The starting design was a minibinder that, in the model, lay against a Mini-ribonuclease 3 from Eubacteriales, making its contacts through its second and third helices. The structures described here were computed, as were the effects on binding, and none of them was tested by experiment.

Target sequence: MTPAALAYLGDSVIEVLARELLVEKGIPDSARLNTAAAKYVRATAQSEAVERLSSVMNDAEAAVYRRGRNVGHTNTPRSASAAEYRRATGMEALFGWLWLGGDEGRARARELFDIAYEENNENDSEVQNV

Starting binder sequence: QNLILPLVRSMSPAELVDYIGDEQDLAMRRFFRRVAALRAAGGPDAERRIERARARHAVLREAMDKLEEEAPQGGDPEKIALVVEFARQ

Predicted complex (target, then binder):
């Protein structure tokens, strides 16, 4: 499985996990759900999130992340730096790879998702204070 | 004469991008391990030490991101070697 194909899948995996989290938090409005989800899935957010995984990834996970990061000679979005885009692609490759790993891999993806997005999750608590 | 500068001078632009990324990954790992250790040890100075580590990490990440953005155009080997040496401290 190429790193690009893994990142292709991982883009959707991260979005599903983000949307699941936000719906479970009780955000009732589709516009607010869309705004909140963007804060998880945009490249700058993924870049920040994956840094929190750097000390908890095992060797196999780190290797997949590195291969995804190194796909990085593609055109980058103007909304993210080249370095941010490469880290985001590495994160997507990691999550795609985990998702293909059956029940254990998917459980690990959920665990890593929670670690990666701990700060985003805190910011979304503002909905609870409205 | 350090070993980083001759190595960096031997790299193509694509190799430089990957190398800088690898060194940044190691630096990020060291930072988050340090934060975890400070939290586990606790004590009255833990928050202050975490803040100092976080400030150092932010400066280093910004510097290394800039080097990675510049590397496709050839980069600056002396600057790269200096920043990587700092990252490894």
């Amino acid at each position: 499985m190429t790193p690009a194909a893994l990142a292709y899948l991982g883009d959707s995996v991260i979005e599903v996990l983000a949307r699941e989290l936000l719906v479970e938090k009780g955000i009732p409005d589709s516009a607010r759900l869309n705004t909140a989800a963007a804060k998880y899935v945009r490249a700058t957010a993924q870049s920040e999130a994956v840094e929190r995984l750097s000390s908890v990834m095992n060797d196999a996970e780190a290797a997949v992340y590195r291969r995804g990061r190194n796909v990085g000679h593609t055109n980058t979005p103007r909304s993210a730096s080249a370095a941010e885009y490469r880290r985001a692609t590495g994160m997507e490759a990691l999550f795609g790879w985990l998702w293909l790993g059956g029940d254990e891999g998917r459980a690990r993806a959920r665990e890593l998702f929670d670690i990666a997005y701990e700060e985003n999750n805190e910011n979304d608590s503002e909905v609870q204070n409205v | 004469q350090n070993l980083i500068l001759p190595l960096v001078r031997s790299m193509s632009p694509a190799e430089l991008v990957d190398y800088i990324g690898d060194e940044q990954d190691l630096a990020m790992r060291r930072f988050f391990r340090r934060v975890a250790a400070l939290r586990a040890a606790g004590g009255p100075d833990a928050e202050r030490r975490i803040e100092r580590a976080r400030a150092r990490h932010a400066v280093l990440r910004e510097a290394m991101d800039k080097l990675e953005e510049e590397a496709p155009q050839g980069g600056d080997p002396e600057k790269i070697a200096l920043v990587v040496e700092f990252a490894r401290q």

On helix 2, the binder's D18, D22 and D25 formed salt bridges with a group of target arginines, R66, R69 and R86, and the backbone of binder G21 hydrogen-bonded to R69. Further along, binder M28, R29 and F32 rested on the target's E51, R52, S54 and S55. From helix 3, binder H57 and R61 engaged target E51, while binder D65 and E68 paired with target R87 and R86, respectively. Each round below was built on and compared with the best design up to that point, called the reference.

With E to M at position 68 in round 1, the modelled complex seemed more tightly bound. The glutamate, on helix 3, had leaned on target A83 and formed a salt bridge with target R86, whereas methionine packed against both. Binder D18 also traded its salt bridge to R86 for a hydrogen bond to target N70. An alanine and the hydrocarbon stem of an arginine offer a nonpolar surface, which may have suited methionine better than a charged group. M68 was carried forward.

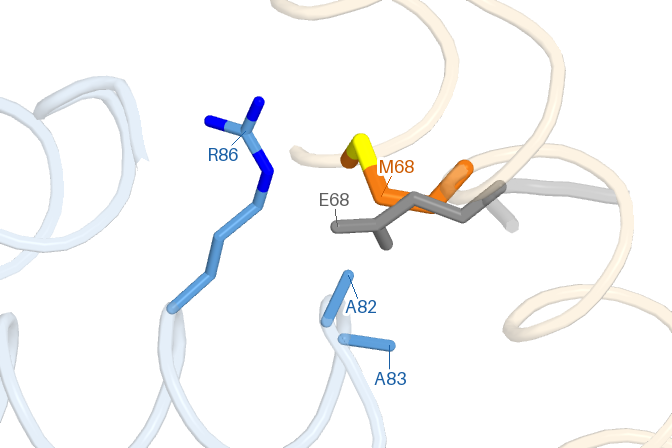
E to M at position 68 beside target A82, A83 and R86, with the old side chain in gray, the new one in orange and target residues in blue. Dashes in these pictures mark polar contacts in a single prediction; some don't hold up in repeat predictions, and the text doesn't count them.

Following M to Q at position 28 in round 2, the target was predicted to be bound less well than by the reference. The methionine, on helix 2, had packed against target E51 and made a backbone hydrogen bond to target S54. Glutamine stayed against E51 and hydrogen-bonded to it, but the link to S54 disappeared. The new bond apparently did not repay that loss and the cost of taking a polar group out of water. M28 was kept.

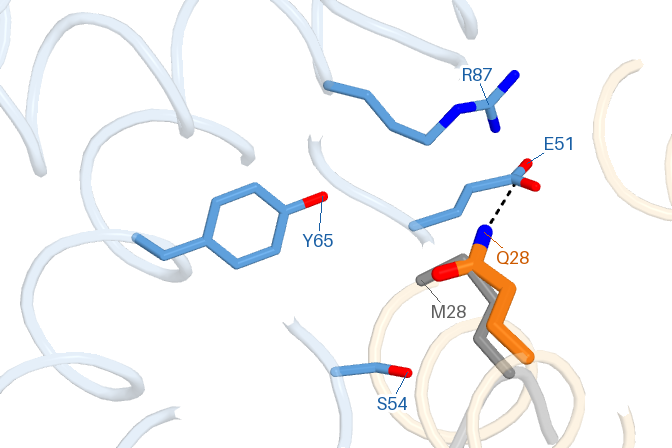
M to Q at position 28, with target E51, S54, Y65 and R87.

Round 3 changed D to R at position 22, and predicted binding deteriorated sharply. The aspartate, on helix 2, had formed salt bridges with both R66 and R69 of the target. The variant could not be placed on the target with confidence, so its contacts were unknown. Reversing the charge probably replaced attraction to both arginines with repulsion, and D22 stayed.

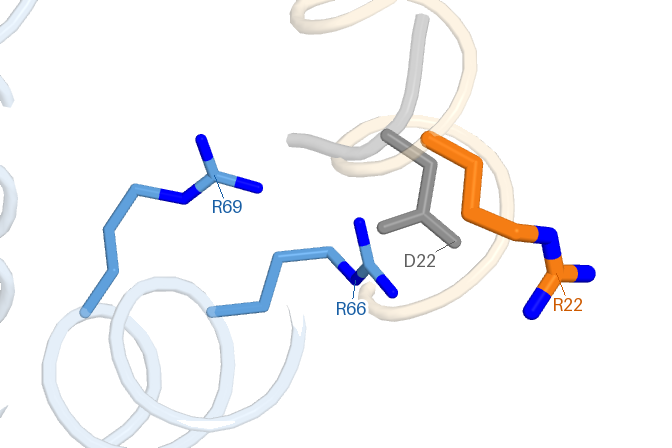
D to R at position 22, near target R66 and R69.

The predicted effect of round 4, F to R at position 32 together with D to E at position 65, was that binding got much weaker. In the reference, binder F32 had rested on target E51 and R52, and binder D65 had touched target A83 and paired with target R87. No reliable arrangement emerged for the variant. One substitution exchanged a ring for a positive charge and the other lengthened an acid, but their effects could not be separated. Neither was adopted.

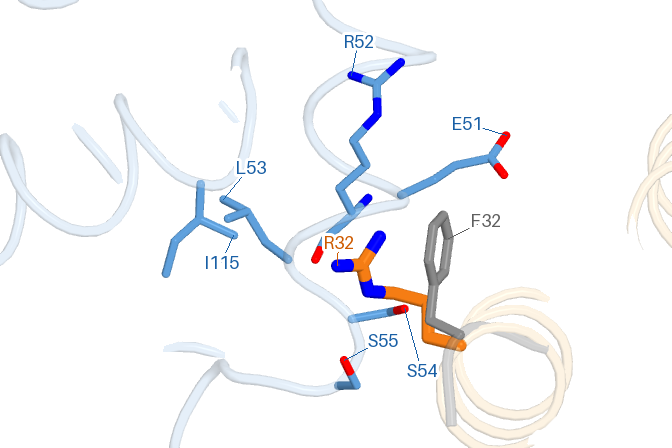
F to R at position 32 near target E51, R52, S54 and S55, with the variant laid onto the earlier design's pose.

After D to F at position 18 and F to R at position 32 in round 5, the binder was expected to hold the target far more loosely than the reference did. Binder D18 had hydrogen-bonded to target N70 and, through its backbone, to target R69; phenylalanine merely lay against N70. Binder R32 kept contact with target R52 and reached target E119 for a salt bridge, but no longer packed on E51. Binder M28 also lost its bond to target S54. The added salt bridge evidently did not offset these losses, and the pair was dropped.

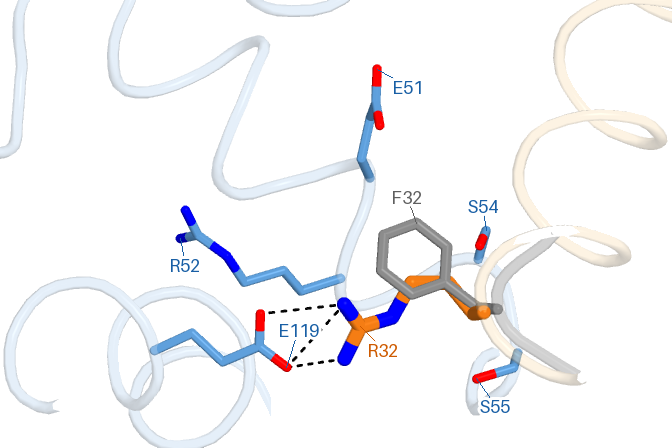
F to R at position 32, with target E51, R52, S54, S55 and E119.

Carrying R to L at position 29 in round 6, the binder was predicted to attach much less firmly. The arginine, on helix 2, had lain across target S54 and S55, with a backbone hydrogen bond to S54. The leucine variant had no trustworthy placement. A branched, wholly nonpolar side chain may have been a poor neighbor for these serines, although no structure could confirm it. R29 remained.

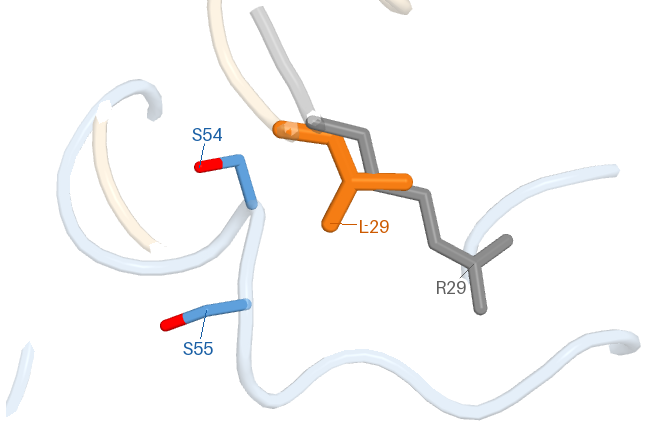
R to L at position 29, beside target S54 and S55.

With V to Q at position 17 and G to D at position 21 in round 7, the computed complex seemed far more loosely bound. Binder V17 had only grazed target R69, N70 and R86, while the backbone of binder G21 had bonded to R69. The model could not settle on a position for the variant. Glycine lets a helix approach its partner closely, so even an acid beside an arginine may have lacked room, but the glutamine could also have been responsible. Both were discarded.

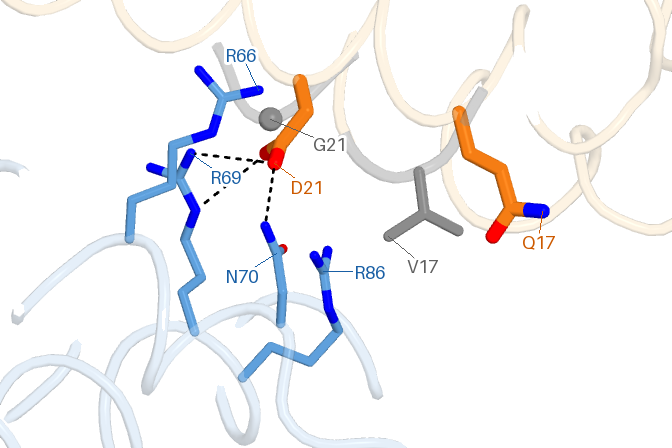
V to Q at position 17 and G to D at position 21, with target R66, R69, N70 and R86.

Following D to A at position 18 and M to E at position 68 in round 8, the target was expected to be bound much less well. Alanine made only glancing contact with target R69 and N70, where aspartate had made hydrogen bonds. Binder E68 restored the original salt bridge to target R86 in place of methionine's packing. Undoing round 1 presumably explained part of the drop, and its size suggested that losing D18 contributed too. The reference was unchanged.

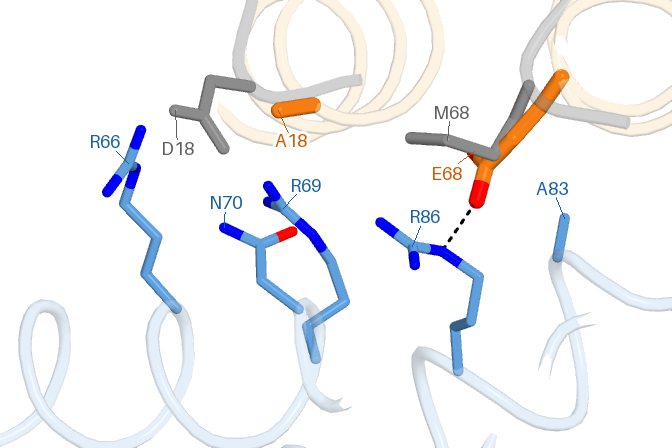
D to A at position 18 and M to E at position 68, with target R66, R69, N70, A83 and R86.

Round 9 combined D to A at position 18 with F to R at position 32, and predicted binding fell steeply. Binder A18 kept the backbone bond to target R69 but not the bond to N70. Binder R32 lay against target R52, bringing like charges close where a neutral ring had been. Binder V17 gained packing on target R86, but the hydrogen bonds from binder M28 to target S54 and from binder H57 to target E51 were lost. Either substitution could have done the damage, and neither was kept.

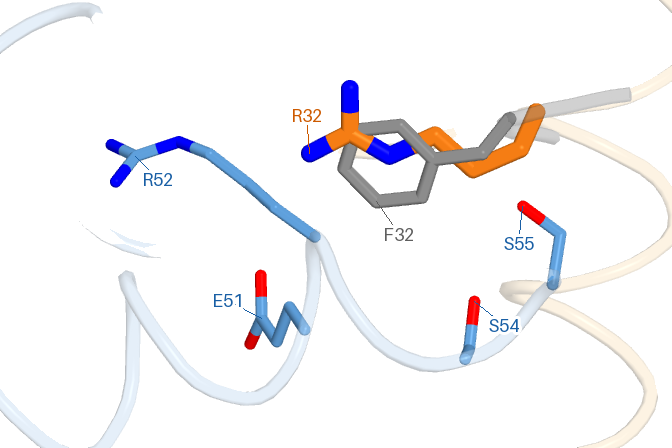
F to R at position 32, with target E51, R52, S54 and S55.

The likely effect of D to Y at position 25 in round 10 was much weaker predicted binding. The aspartate, about one helical turn from binder D22, had formed its own salt bridge with target R69. Where the variant sat was uncertain. Tyrosine removed the charge and added a bulky ring, and either change might have disturbed the fit around R69. D25 was retained.

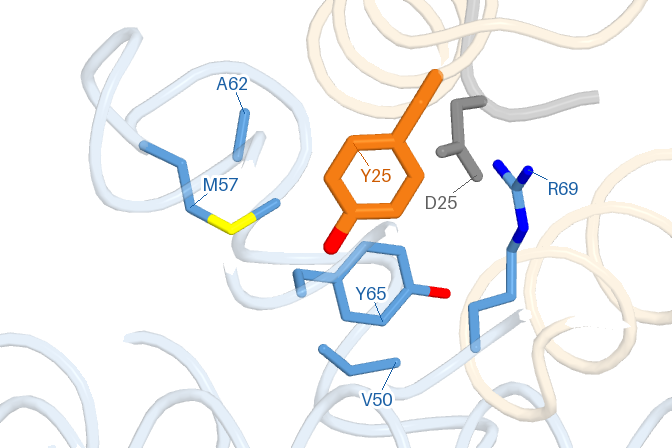
D to Y at position 25 near target Y65 and R69, with the variant laid onto the earlier design's pose.

After R to S at position 29 in round 11, the modelled binder held on about as tightly as the reference. Serine gave up arginine's packing on target S55, but kept the packing and backbone bond at target S54 and added a hydrogen bond to that residue's backbone. Taken with the leucine result, this suggested that polarity mattered more here than length or charge. With no gain, R29 stayed.

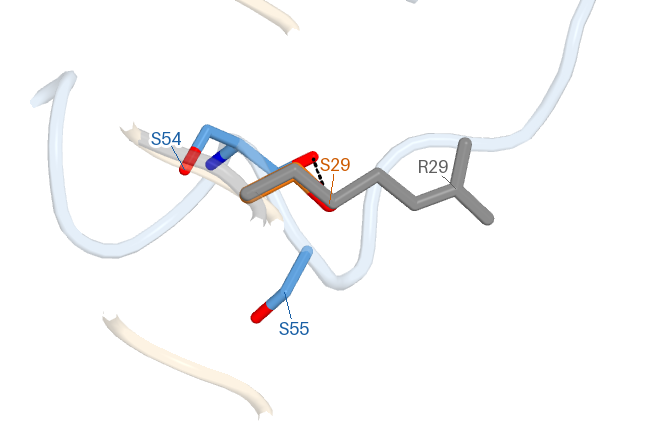
R to S at position 29, beside target S54 and S55.

Carrying F to W at position 32 in round 12, the binder was predicted to attach more firmly. Tryptophan packed against target E51 and R52 as phenylalanine had, and added a hydrogen bond to the backbone of E51. Its broader ring system, which also carries an NH donor, plausibly made fuller use of the surface formed by those long side chains. W32 joined M68 in the reference.

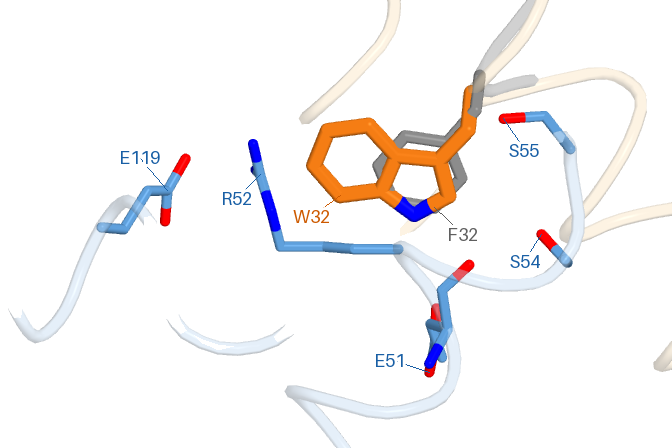
F to W at position 32, with target E51, R52, S54, S55 and E119.

With L to A at position 82 in round 13, the modelled complex seemed just as tightly bound. This binder position lay on helix 4, and neither side chain made lasting contact with the target, which fitted the unchanged outcome. The substitution was not taken up.

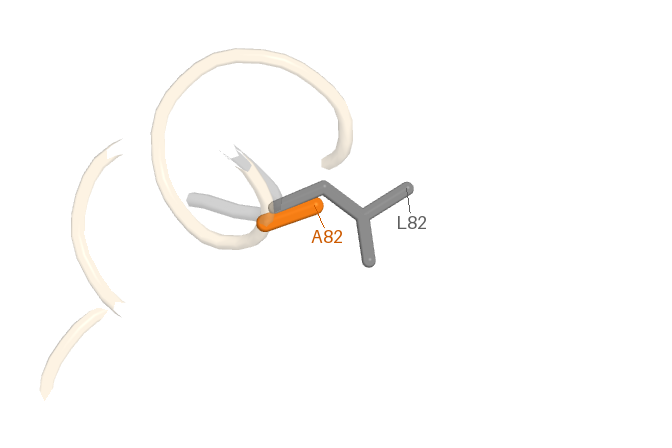
L to A at position 82, with no target residue close enough to be drawn.

Following A to P at position 55 in round 14, the target was predicted to be bound as well as by the reference. Neither residue, on the binder's helix 3, touched the target consistently. Elsewhere, binder Q24 gained a hydrogen bond to target R87 and binder R33 settled on target S55, while the backbone bond between binder R29 and target S54 and the bond from binder W32 to target E51 were lost. These shifts may have cancelled out. Since proline tends to disrupt helices, the result was no general license to use it, and alanine was kept.

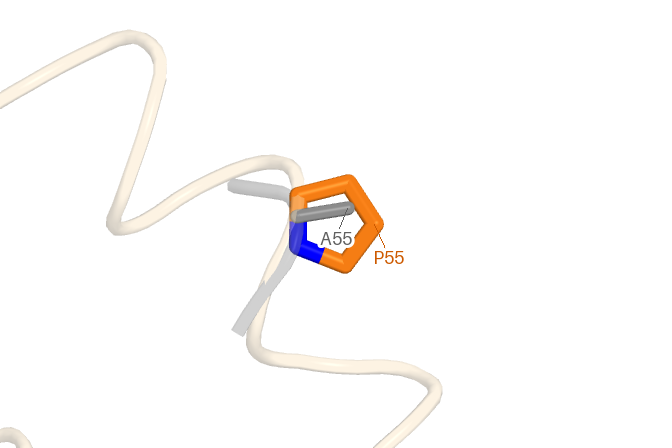
A to P at position 55, with no target residue near enough to be drawn.

Round 15 made R to E at position 33 and A to Y at position 36, and predicted binding improved. On helix 2, binder R33 had only brushed target S55, and binder A36 had made no regular contact. Glutamate now packed on S55, while tyrosine reached target V56 and hydrogen-bonded to the backbone of target R52. Binder R39 also gained a salt bridge to target E118, and binder R29 a bond to the backbone of target S54. The interface appeared to extend further along the helix, though neither substitution could be credited alone. Both were carried forward.

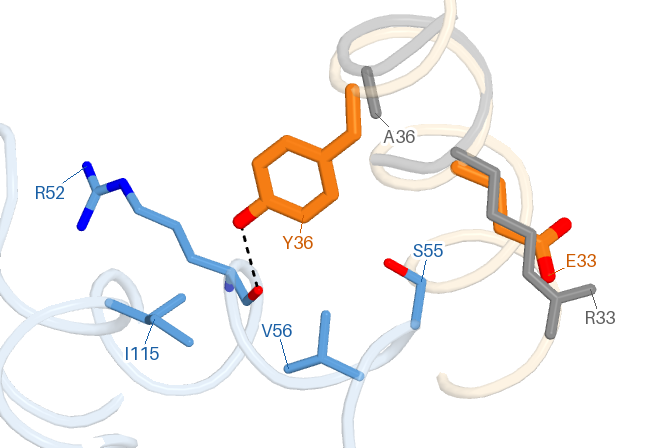
R to E at position 33 and A to Y at position 36, with target R52, S55, V56 and I115.

The effect of W to R at position 32 in round 16 was that predicted binding got far weaker. Arginine still lay against target E51 and R52, but the neighboring contacts gained by binder R29, E33 and Y36 with target S54, S55 and R52 came undone. Because this substitution was made alone, it suggested that R32 had also hurt in rounds 4, 5 and 9. A flexible, positive side chain beside target R52 was probably a poor replacement for a flat ring supporting this stretch of helix. W32 was kept.

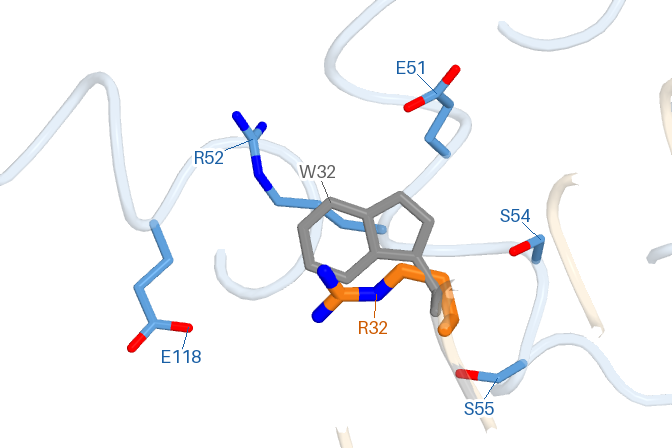
W to R at position 32, with target E51, R52, S54, S55 and E118.

The best design overall was that of round 15, which differed from the start by W32, E33, Y36 and M68. It was predicted to bind far better than the starting design, and its interface was modelled with confidence.

Final binder sequence: QNLILPLVRSMSPAELVDYIGDEQDLAMRRFWERVYALRAAGGPDAERRIERARARHAVLREAMDKLMEEAPQGGDPEKIALVVEFARQ

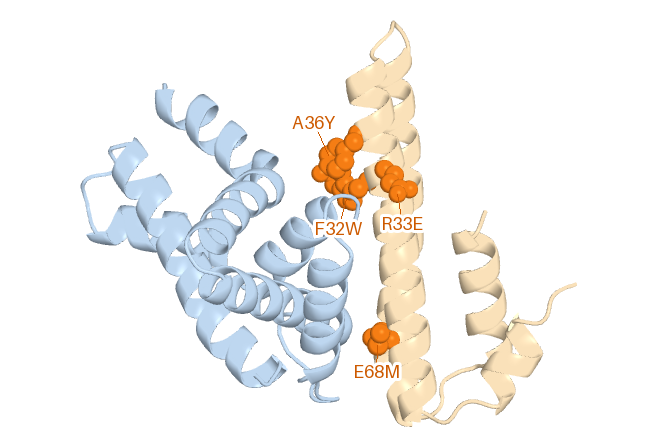
The whole final complex, with the target in pale blue, the binder in pale orange and the side chains that differ from the start as orange spheres.

The predictions favored a binder whose helix 2 met the target's R66 and R69 with aspartates at positions 22 and 25. Glycine at 21 and aspartate at 18 also looked worth keeping, although they were only changed in pairs and D18 was not among the final design's main contacts. Against target E51 through V56, the preference was for methionine at 28, a polar residue at 29, an aromatic ring at 32 (tryptophan over phenylalanine), and glutamate at 33 together with tyrosine at 36. On helix 3, methionine at 68 was favored over glutamate against target A83 and R86, while binder H57, R61 and D65 maintained polar links to target E51 and R87. The substitutions to avoid, according to the models, were arginine at 22 or 32, tyrosine at 25, leucine at 29 and, less severely, glutamine at 28.